The target was a carboxymuconolactone decarboxylase family protein from Alphaproteobacteria.

Target sequence: MFDMKNLDRLKKLGEYAPESMSAFWAFDKSVFADGALTVQQKQLMAVAVALTTQCPYCIELHPKAARAAGANDMQLAEAALVSAAIRAGWIRYPRYPPVRERKMKVAVDLI

Starting minibinder sequence: SDDDEEEYLEMLDQIMAIAFILEIAAKFMLSSGSSNKKQLQEIIDQAREVEDTAEDMIENVDGDDDDGLSPLVDALQNILERLKEILKSS

Predicted starting complex, target first:
């Protein structure tokens, strides 16, 4: 199972563990295949996720893949706007950590 | 203190990321052959100005200026409203 807290270690392992990197690419290919959602739908979702996470490679890759699957530029623009809307929620409520300090700060402002 | 400065810097990072995303959205609309080319280019330029301003504020942080963020947030909201109007007219 992929463990996110070891992500930096996995990046370094990519230089020395090509079989593991090949498995990650096979997983990626499987995820983006036609299923309950079409390839086009999945790639448009990936554009929004890529922009939201600010992954430079993903931002280059997924618009190309979405176009290859028949998406047009207005659909890409709307996917980007979805990303902007989600990131804007972070400006309004800049963290929802365990919870307590942020909620108290907001509550003080309302009083 | 350091918690307030870190929150301020995090908000600037979010503003910079949103401005970049809106720039990309406007570029997608521009590449669609929109009749709003001049307005879209103005929006792209405005978004870049927000990105640059936020980056400069991050590099020159003094830690306590929450008032400096409101003009940037207002600019982002204005960009978003302009893009939404172009979508409606398309």
């Amino acid at each position: 199972m992929f463990d996110m807290k070891n992500l930096d270690r996995l990046k370094k392992l990519g230089e020395y563990a090509p079989e593991s990197m090949s498995a990650f690419w096979a997983f990626d290919k499987s995820v983006f295949a036609d299923g309950a959602l079409t390839v086009q739908q999945k790639q448009l979702m990936a554009v929004a996720v890529a922009l939201t996470t600010q992954c430079p490679y993903c931002i280059e890759l997924h618009p190309k893949a979405a176009r290859a699957a028949g998406a047009n530029d207005m659909q890409l623009a709307e996917a980007a706007l979805v990303s902007a809307a989600i990131r804007a929620g972070w400006i309004r409520y800049p963290r929802y950590p365990p919870v307590r300090e942020r909620k108290m700060k907001v509550a003080v402002d309302l009083i | 203190s350091d918690d307030d400065e870190e929150e301020y810097l995090e908000m600037l990072d979010q503003i910079m990321a949103i401005a970049f995303i809106l720039e990309i959205a406007a570029k997608f609309m521009l590449s669609s052959g929109s009749s709003n080319k001049k307005q879209l280019q103005e929006i792209i330029d405005q978004a870049r100005e927000v990105e640059d301003t936020a980056e400069d504020m991050i590099e020159n942080v003094d830690g306590d200026d929450d008032d400096g963020l409101s003009p940037l947030v207002d600019a982002l909201q204005n960009i978003l409203e302009r893009l939404k109007e172009i979508l409606k007219s398309s």

All structures and binding outcomes here were computed predictions, and none was measured in an experiment.

The first design put isoleucine in place of the binder's Ser32, a helix 1 residue that rested against the target's Met74. The substitution was predicted to impair binding, so the starting sequence remained the parent, the design on which further changes were made. The variant could not be placed reliably on the target, which left the cause uncertain. A bulkier, branched side chain may have fitted poorly where serine had sat.

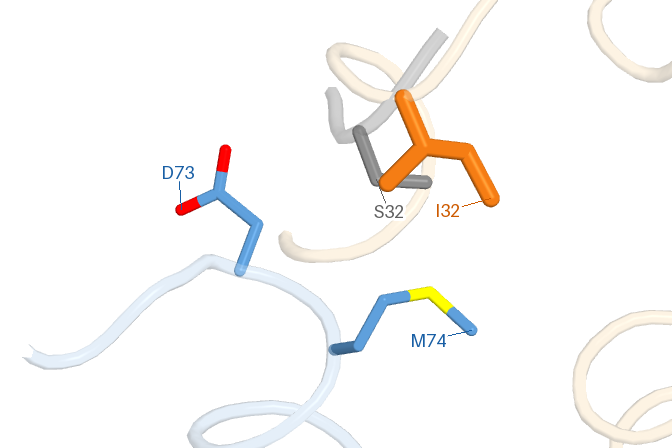
Isoleucine in place of Ser32 near Asp73 and Met74, with the binder's old side chain in gray, its new one in orange and target residues in blue. Dashes in these pictures mark polar contacts in a single prediction; the discussion ignores those that don't recur across predictions.

Next came tryptophan in place of Phe28, whose ring projected from binder helix 1 onto the target's Pro63, Leu76, Ala77 and Ala80. The modelled interaction got stronger, and this design became the parent. Trp28 kept those partners and also reached the target's Val47, suggesting that the larger indole ring filled this hydrophobic pocket more completely. Elsewhere, the binder gained contacts with the target's Ile91 and Asp73, while its Ile24 lost touch with the target's Leu51.

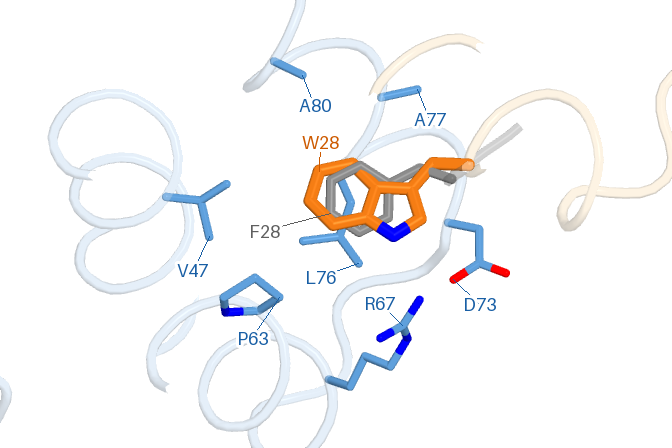
Tryptophan in place of Phe28, among target residues including Val47, Pro63, Leu76, Ala77 and Ala80.

Two helix 1 substitutions were then made together: arginine in place of Ala17, which touched the target's Gln54, and lysine in place of Ala25, which touched its Leu81. Predicted binding was sharply reduced, and neither was kept. No trustworthy bound arrangement emerged. Long, charged side chains probably could not be accommodated where methyl groups had lain against the target, although the blame could not be assigned to either one.

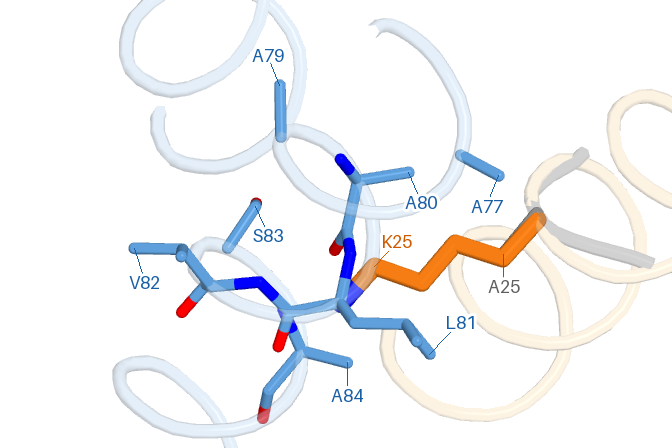
Lysine in place of Ala25, laid onto the parent's pose, with target residues including Ala77, Ala80, Leu81 and Ala84.

In a binder loop, glutamate was tried in place of Asp66, which had no lasting contact with the target. Predicted binding was essentially unchanged, and the parent stayed. Glu66 only grazed the target's Lys103, and the binder's Ile18 lost contact with the target's Ile91. Lengthening a peripheral side chain while keeping its charge apparently mattered little.

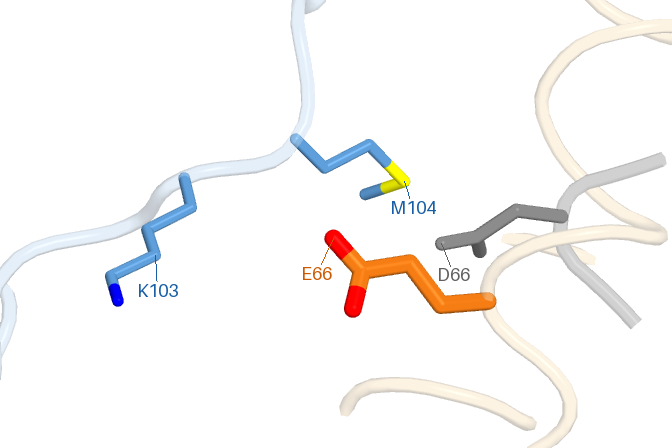
Glutamate in place of Asp66, with the target's Lys103 and Met104.

Another design had serine in place of Glu10, a helix 1 residue that just brushed the target's Trp90. By the model, it was about as likely to bind as the parent, and it was not adopted. Ser10 made no persistent contact, and the binder's Met11 and Gln14 came away from the target's Ile91. These contacts seemed to contribute little in this parent.

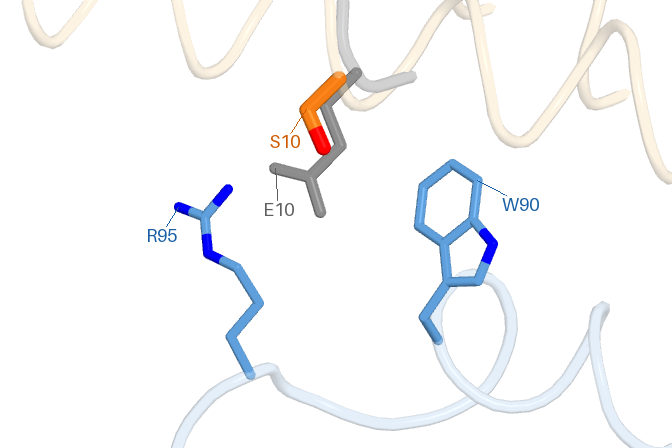
Serine in place of Glu10, with the target's Trp90 and Arg95.

Alanine in place of Glu7 was then paired with valine in place of Ala25, both in helix 1. In the parent, Glu7 had no stable partner, while Ala25 met the target's Leu81. The modelled interaction got weaker, and the pair was dropped. Without a dependable model of the complex, the cause stayed open: valine may have crowded the interface, or the loss of the negative charge may have mattered.

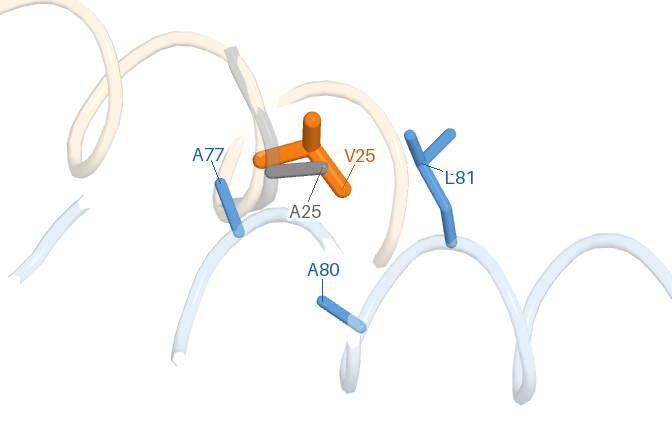
Valine in place of Ala25, with the target's Ala77, Ala80 and Leu81.

The following design combined valine in place of Leu22 with aspartate in place of Ala25. The original helix 1 residues lay against the target's Ala84 and Leu81, respectively. This variant was far less likely to bind, by the model, and was discarded. Its position on the target was too uncertain to show contacts. Burying a carboxylate against a nonpolar surface is costly, and shortening leucine can leave a gap, so either substitution could have contributed.

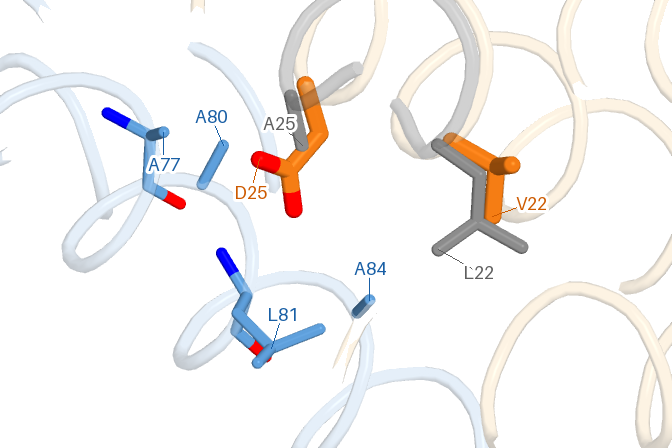
Aspartate in place of Ala25 and valine in place of Leu22, with the target's Ala77, Ala80, Leu81 and Ala84.

Earlier along helix 1, aspartate went in place of Gln14 and threonine in place of Ile18. Gln14 had hydrogen-bonded to the target's Arg87 and touched its Trp90 and Ile91, while Ile18 had leaned on the target's Arg87, Ala88 and Ile91. Together the substitutions were predicted to improve binding, and both entered the parent. Asp14 formed a salt bridge with Arg87 and still touched Trp90, whereas the smaller Thr18 retained only Ala88. Turning a neutral hydrogen bond into a charge pair plausibly explained the gain, but this design did not separate the two effects.

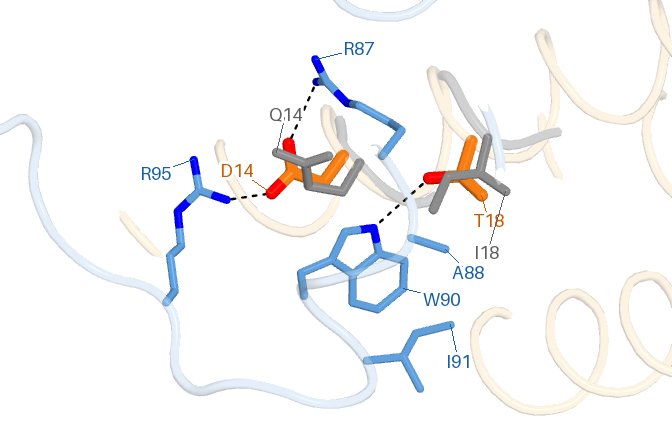
Aspartate in place of Gln14 and threonine in place of Ile18, with the target's Arg87, Ala88, Trp90, Ile91 and Arg95.

On this new parent, valine in place of Ala25 was tested alone, at the helix 1 position facing the target's Leu81. Predicted binding was reduced, so alanine stayed. Val25 touched the target's Ala80 as well as Leu81, but the binder's Met29 lost contact with the target's Ala77. The helices probably approached so closely here that even a modestly larger hydrophobic group disturbed their fit. Valine also favors helices less than alanine does.

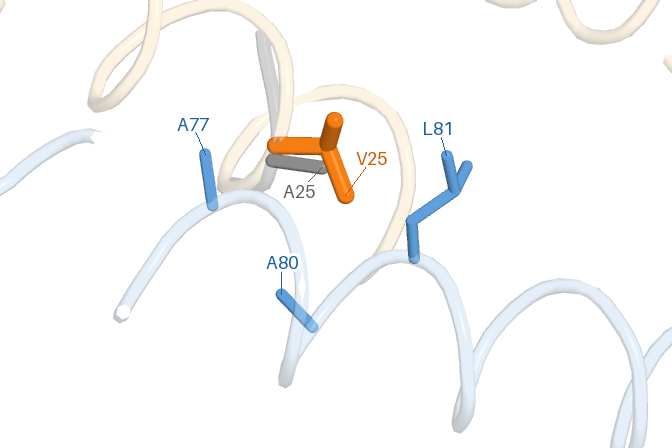
Valine in place of Ala25 as a single substitution, with the target's Ala77, Ala80 and Leu81.

Asparagine in place of Ala25 came next, along with lysine in place of Val73. Ala25 sat against the target's Leu81, while Val73, in binder helix 3, had no regular contact with the target. The modelled interaction got much weaker, and the parent was retained. Asn25 met the target's Ala77 and Ala80 instead of Leu81, and Lys73 scarcely reached the target's Ile91. A polar amide in a tight, nonpolar site was the likelier culprit, since every design that enlarged residue 25 had fared worse, though an effect of lysine could not be excluded.

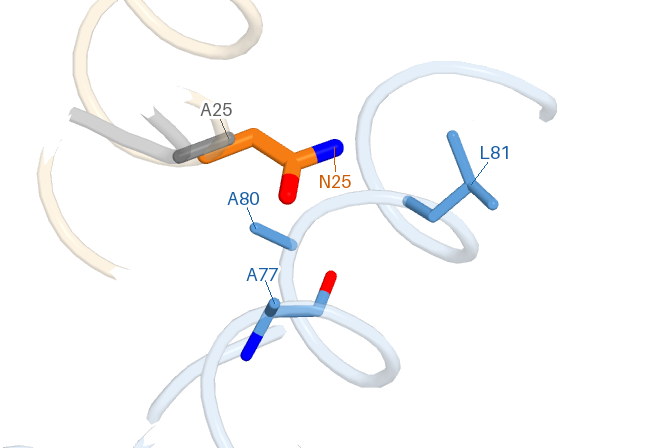
Asparagine in place of Ala25, with the target's Ala77, Ala80 and Leu81.

A further design put threonine in place of Asp14 and phenylalanine in place of Trp28, both in helix 1. Asp14 had paired with the target's Arg87 and touched its Trp90, and Trp28 had occupied the target pocket of Val47, Leu51, Pro63, Leu76, Ala77 and Ala80. The combination was predicted to impair binding and was rejected. Thr14 touched the target's Trp90 and Ile91 but offered no salt bridge, and Phe28 fell short of Val47 and Leu51. The earlier single substitution at position 28 suggested that the smaller ring explained at least part of the loss; the share due to the missing charge was unknown.

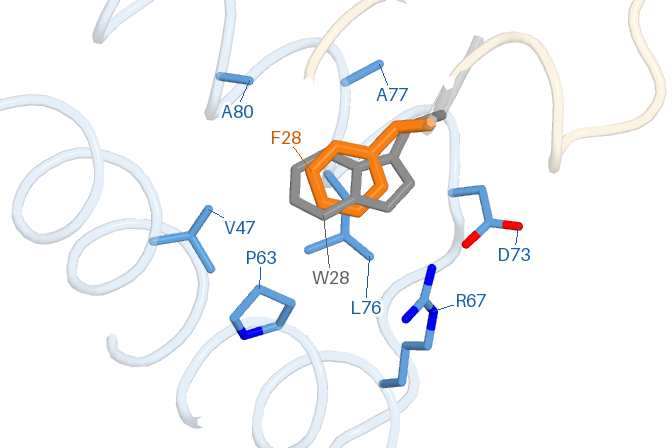
Phenylalanine in place of Trp28, among target residues including Val47, Pro63, Leu76, Ala77 and Ala80.

Leucine was then tried in place of Ile21, which sat centrally on helix 1 against the target's Leu51, Ala80, Ser83, Ala84 and Arg87. The model rated this design less likely to bind, and isoleucine was kept. Leu21 held the same partners except Ala80, and the binder's Ala17 parted from the target's Gln54. Because the two side chains are hydrophobic isomers, the site appeared sensitive to shape, in particular to where the chain branched.

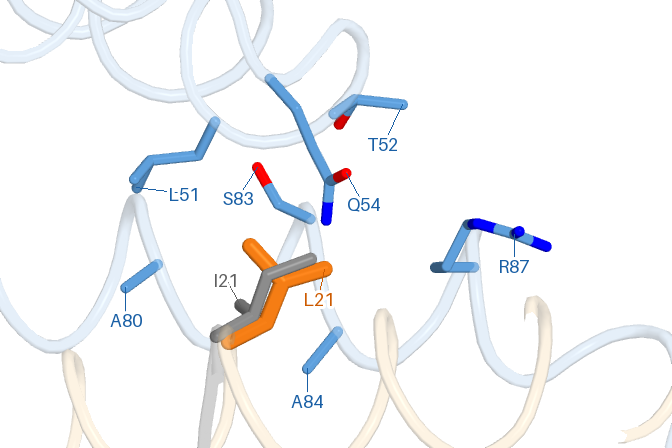
Leucine in place of Ile21, among target residues including Leu51, Gln54, Ala80, Ser83, Ala84 and Arg87.

The next design carried alanine in place of Glu10, a helix 1 residue that by now lay against the target's Arg95 and formed a salt bridge with it. Predicted binding stayed about the same, and the parent was not replaced. Ala10 had no consistent target contact. The lost bridge was probably worth little, as is common for charge pairs exposed to water at the rim of an interface.

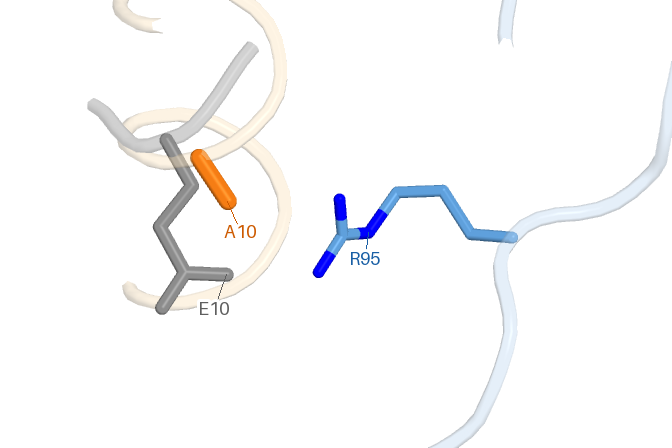
Alanine in place of Glu10, with the target's Arg95.

One turn along the helix, valine went in place of Asp13, which made only glancing contact with the target's Arg87. The modelled interaction was neither clearly stronger nor weaker, so aspartate remained. Val13 likewise only skimmed Arg87. Tolerance of such different chemistry suggested that little depended on this position.

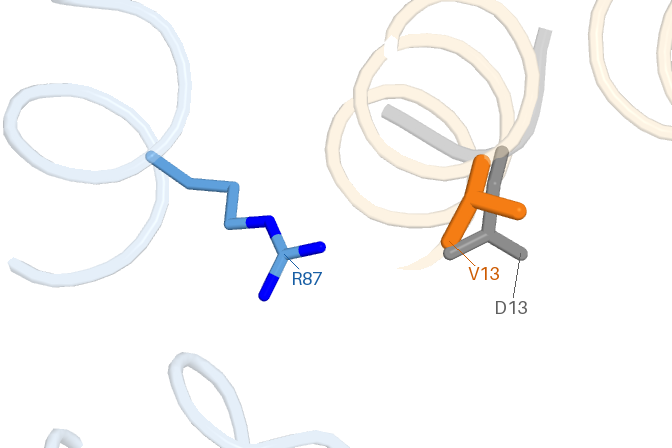
Valine in place of Asp13, with the target's Arg87.

Glutamine in place of Met11 altered a helix 1 residue that had no sustained target contact in this parent. Predicted binding was improved, and the substitution was carried forward. Gln11 made a hydrogen bond to the backbone of the target's Ile91. The binder's Asp13 also gained a salt bridge with the target's Arg95, while its Met29 lost contact with the target's Ala77. The amide, a hydrogen-bond donor that methionine lacks, probably helped anchor this end of the helix.

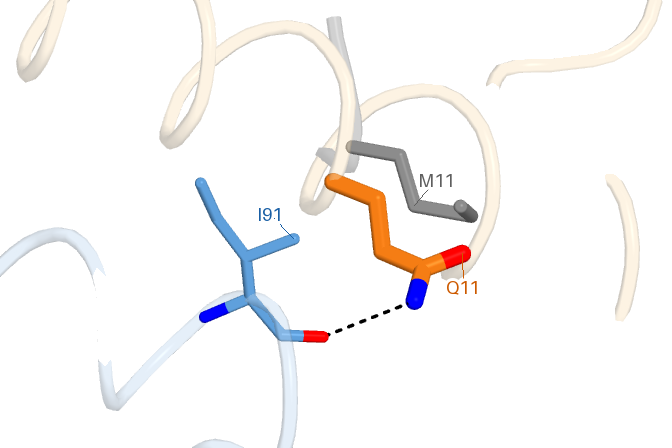
Glutamine in place of Met11, with the target's Ile91.

Glutamate in place of Asp66 was tried again on the updated parent, where this loop residue still did not engage the target. Predicted binding hardly moved, and the substitution was left out. Glu66 found no steady partner either. The bridge between the binder's Asp13 and the target's Arg95 disappeared without evident cost, hinting that it had not been the main benefit of Gln11.

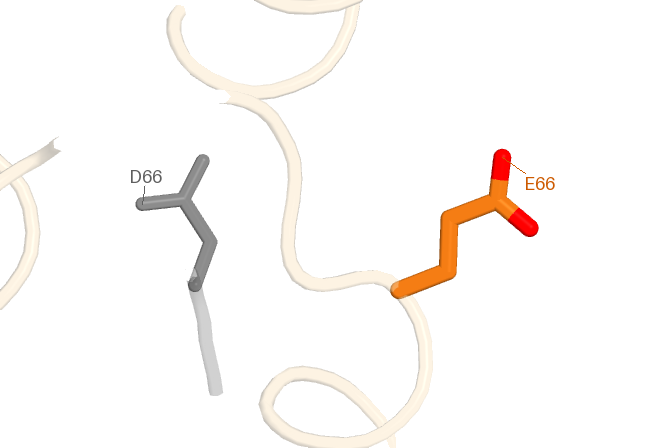
Glutamate in place of Asp66, with the parent laid onto the new pose and no target residue near enough to be drawn.

In binder helix 3, glycine was put in place of Gln77, which lightly touched the target's Arg92. The modelled interaction got weaker, and glutamine was retained. Gly77 had no lasting target contact. In helix 1, Gln11 lost its hydrogen bond to the target's Ile91, Asp14 its contact with that residue, and Asp13 its bridge to the target's Arg95, while the binder's Gln11 and Ile15 settled against the target's Trp90. Glycine tends to destabilize helices, so a looser helix 3 may have shifted the binding face indirectly.

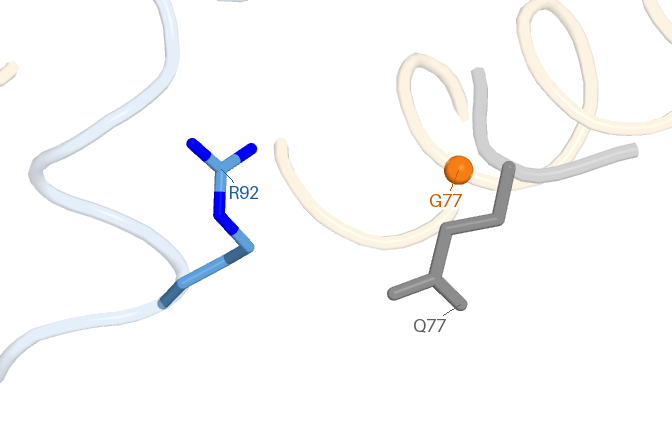
Glycine in place of Gln77, with the target's Arg92.

The best design overall carried glutamine in place of Met11, aspartate in place of Gln14, threonine in place of Ile18 and tryptophan in place of Phe28. By the model, it was far more likely to bind than the starting design, and its interface was predicted with confidence.

Final sequence: SDDDEEEYLEQLDDIMATAFILEIAAKWMLSSGSSNKKQLQEIIDQAREVEDTAEDMIENVDGDDDDGLSPLVDALQNILERLKEILKSS

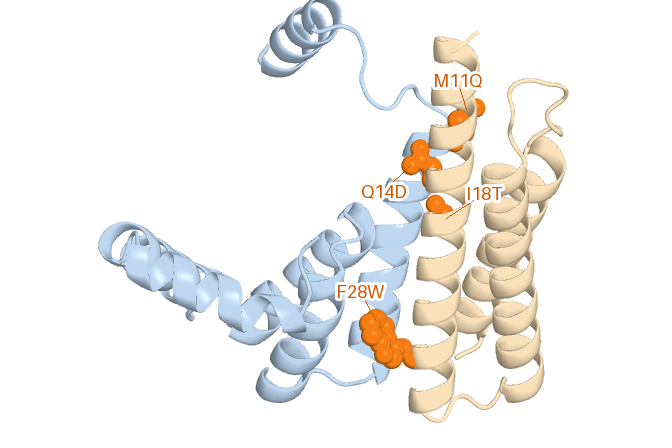
The whole final complex, with the target in pale blue, the binder in pale orange and the side chains that differ from the start as orange spheres.

Against this target, the predictions favored an interface carried by binder helix 1, with a hydrophobic stretch and a polar end. In the hydrophobic stretch, they preferred tryptophan at position 28 for the target pocket around Val47, Leu51, Pro63 and Leu76, isoleucine at 21 against the target's Leu51, Ala80 and Ala84, and a small alanine at 25 opposite the target's Leu81. The binder's Leu22 and Met29 added nonpolar contacts, and its Ser31 and Ser32 met the target around Asp73.

At the polar end, the predictions favored glutamine at 11, hydrogen-bonded to the backbone of the target's Ile91, and aspartate at 14, facing the target's Arg87 and Arg95, in combination with threonine at 18. Binder positions 10, 13 and 66 tolerated the substitutions tried. The changes to avoid, by the model, were a larger side chain at 25, whether polar or hydrophobic, leucine at 21, a return to the smaller ring at 28, isoleucine at 32 and glycine at 77 in the supporting helix.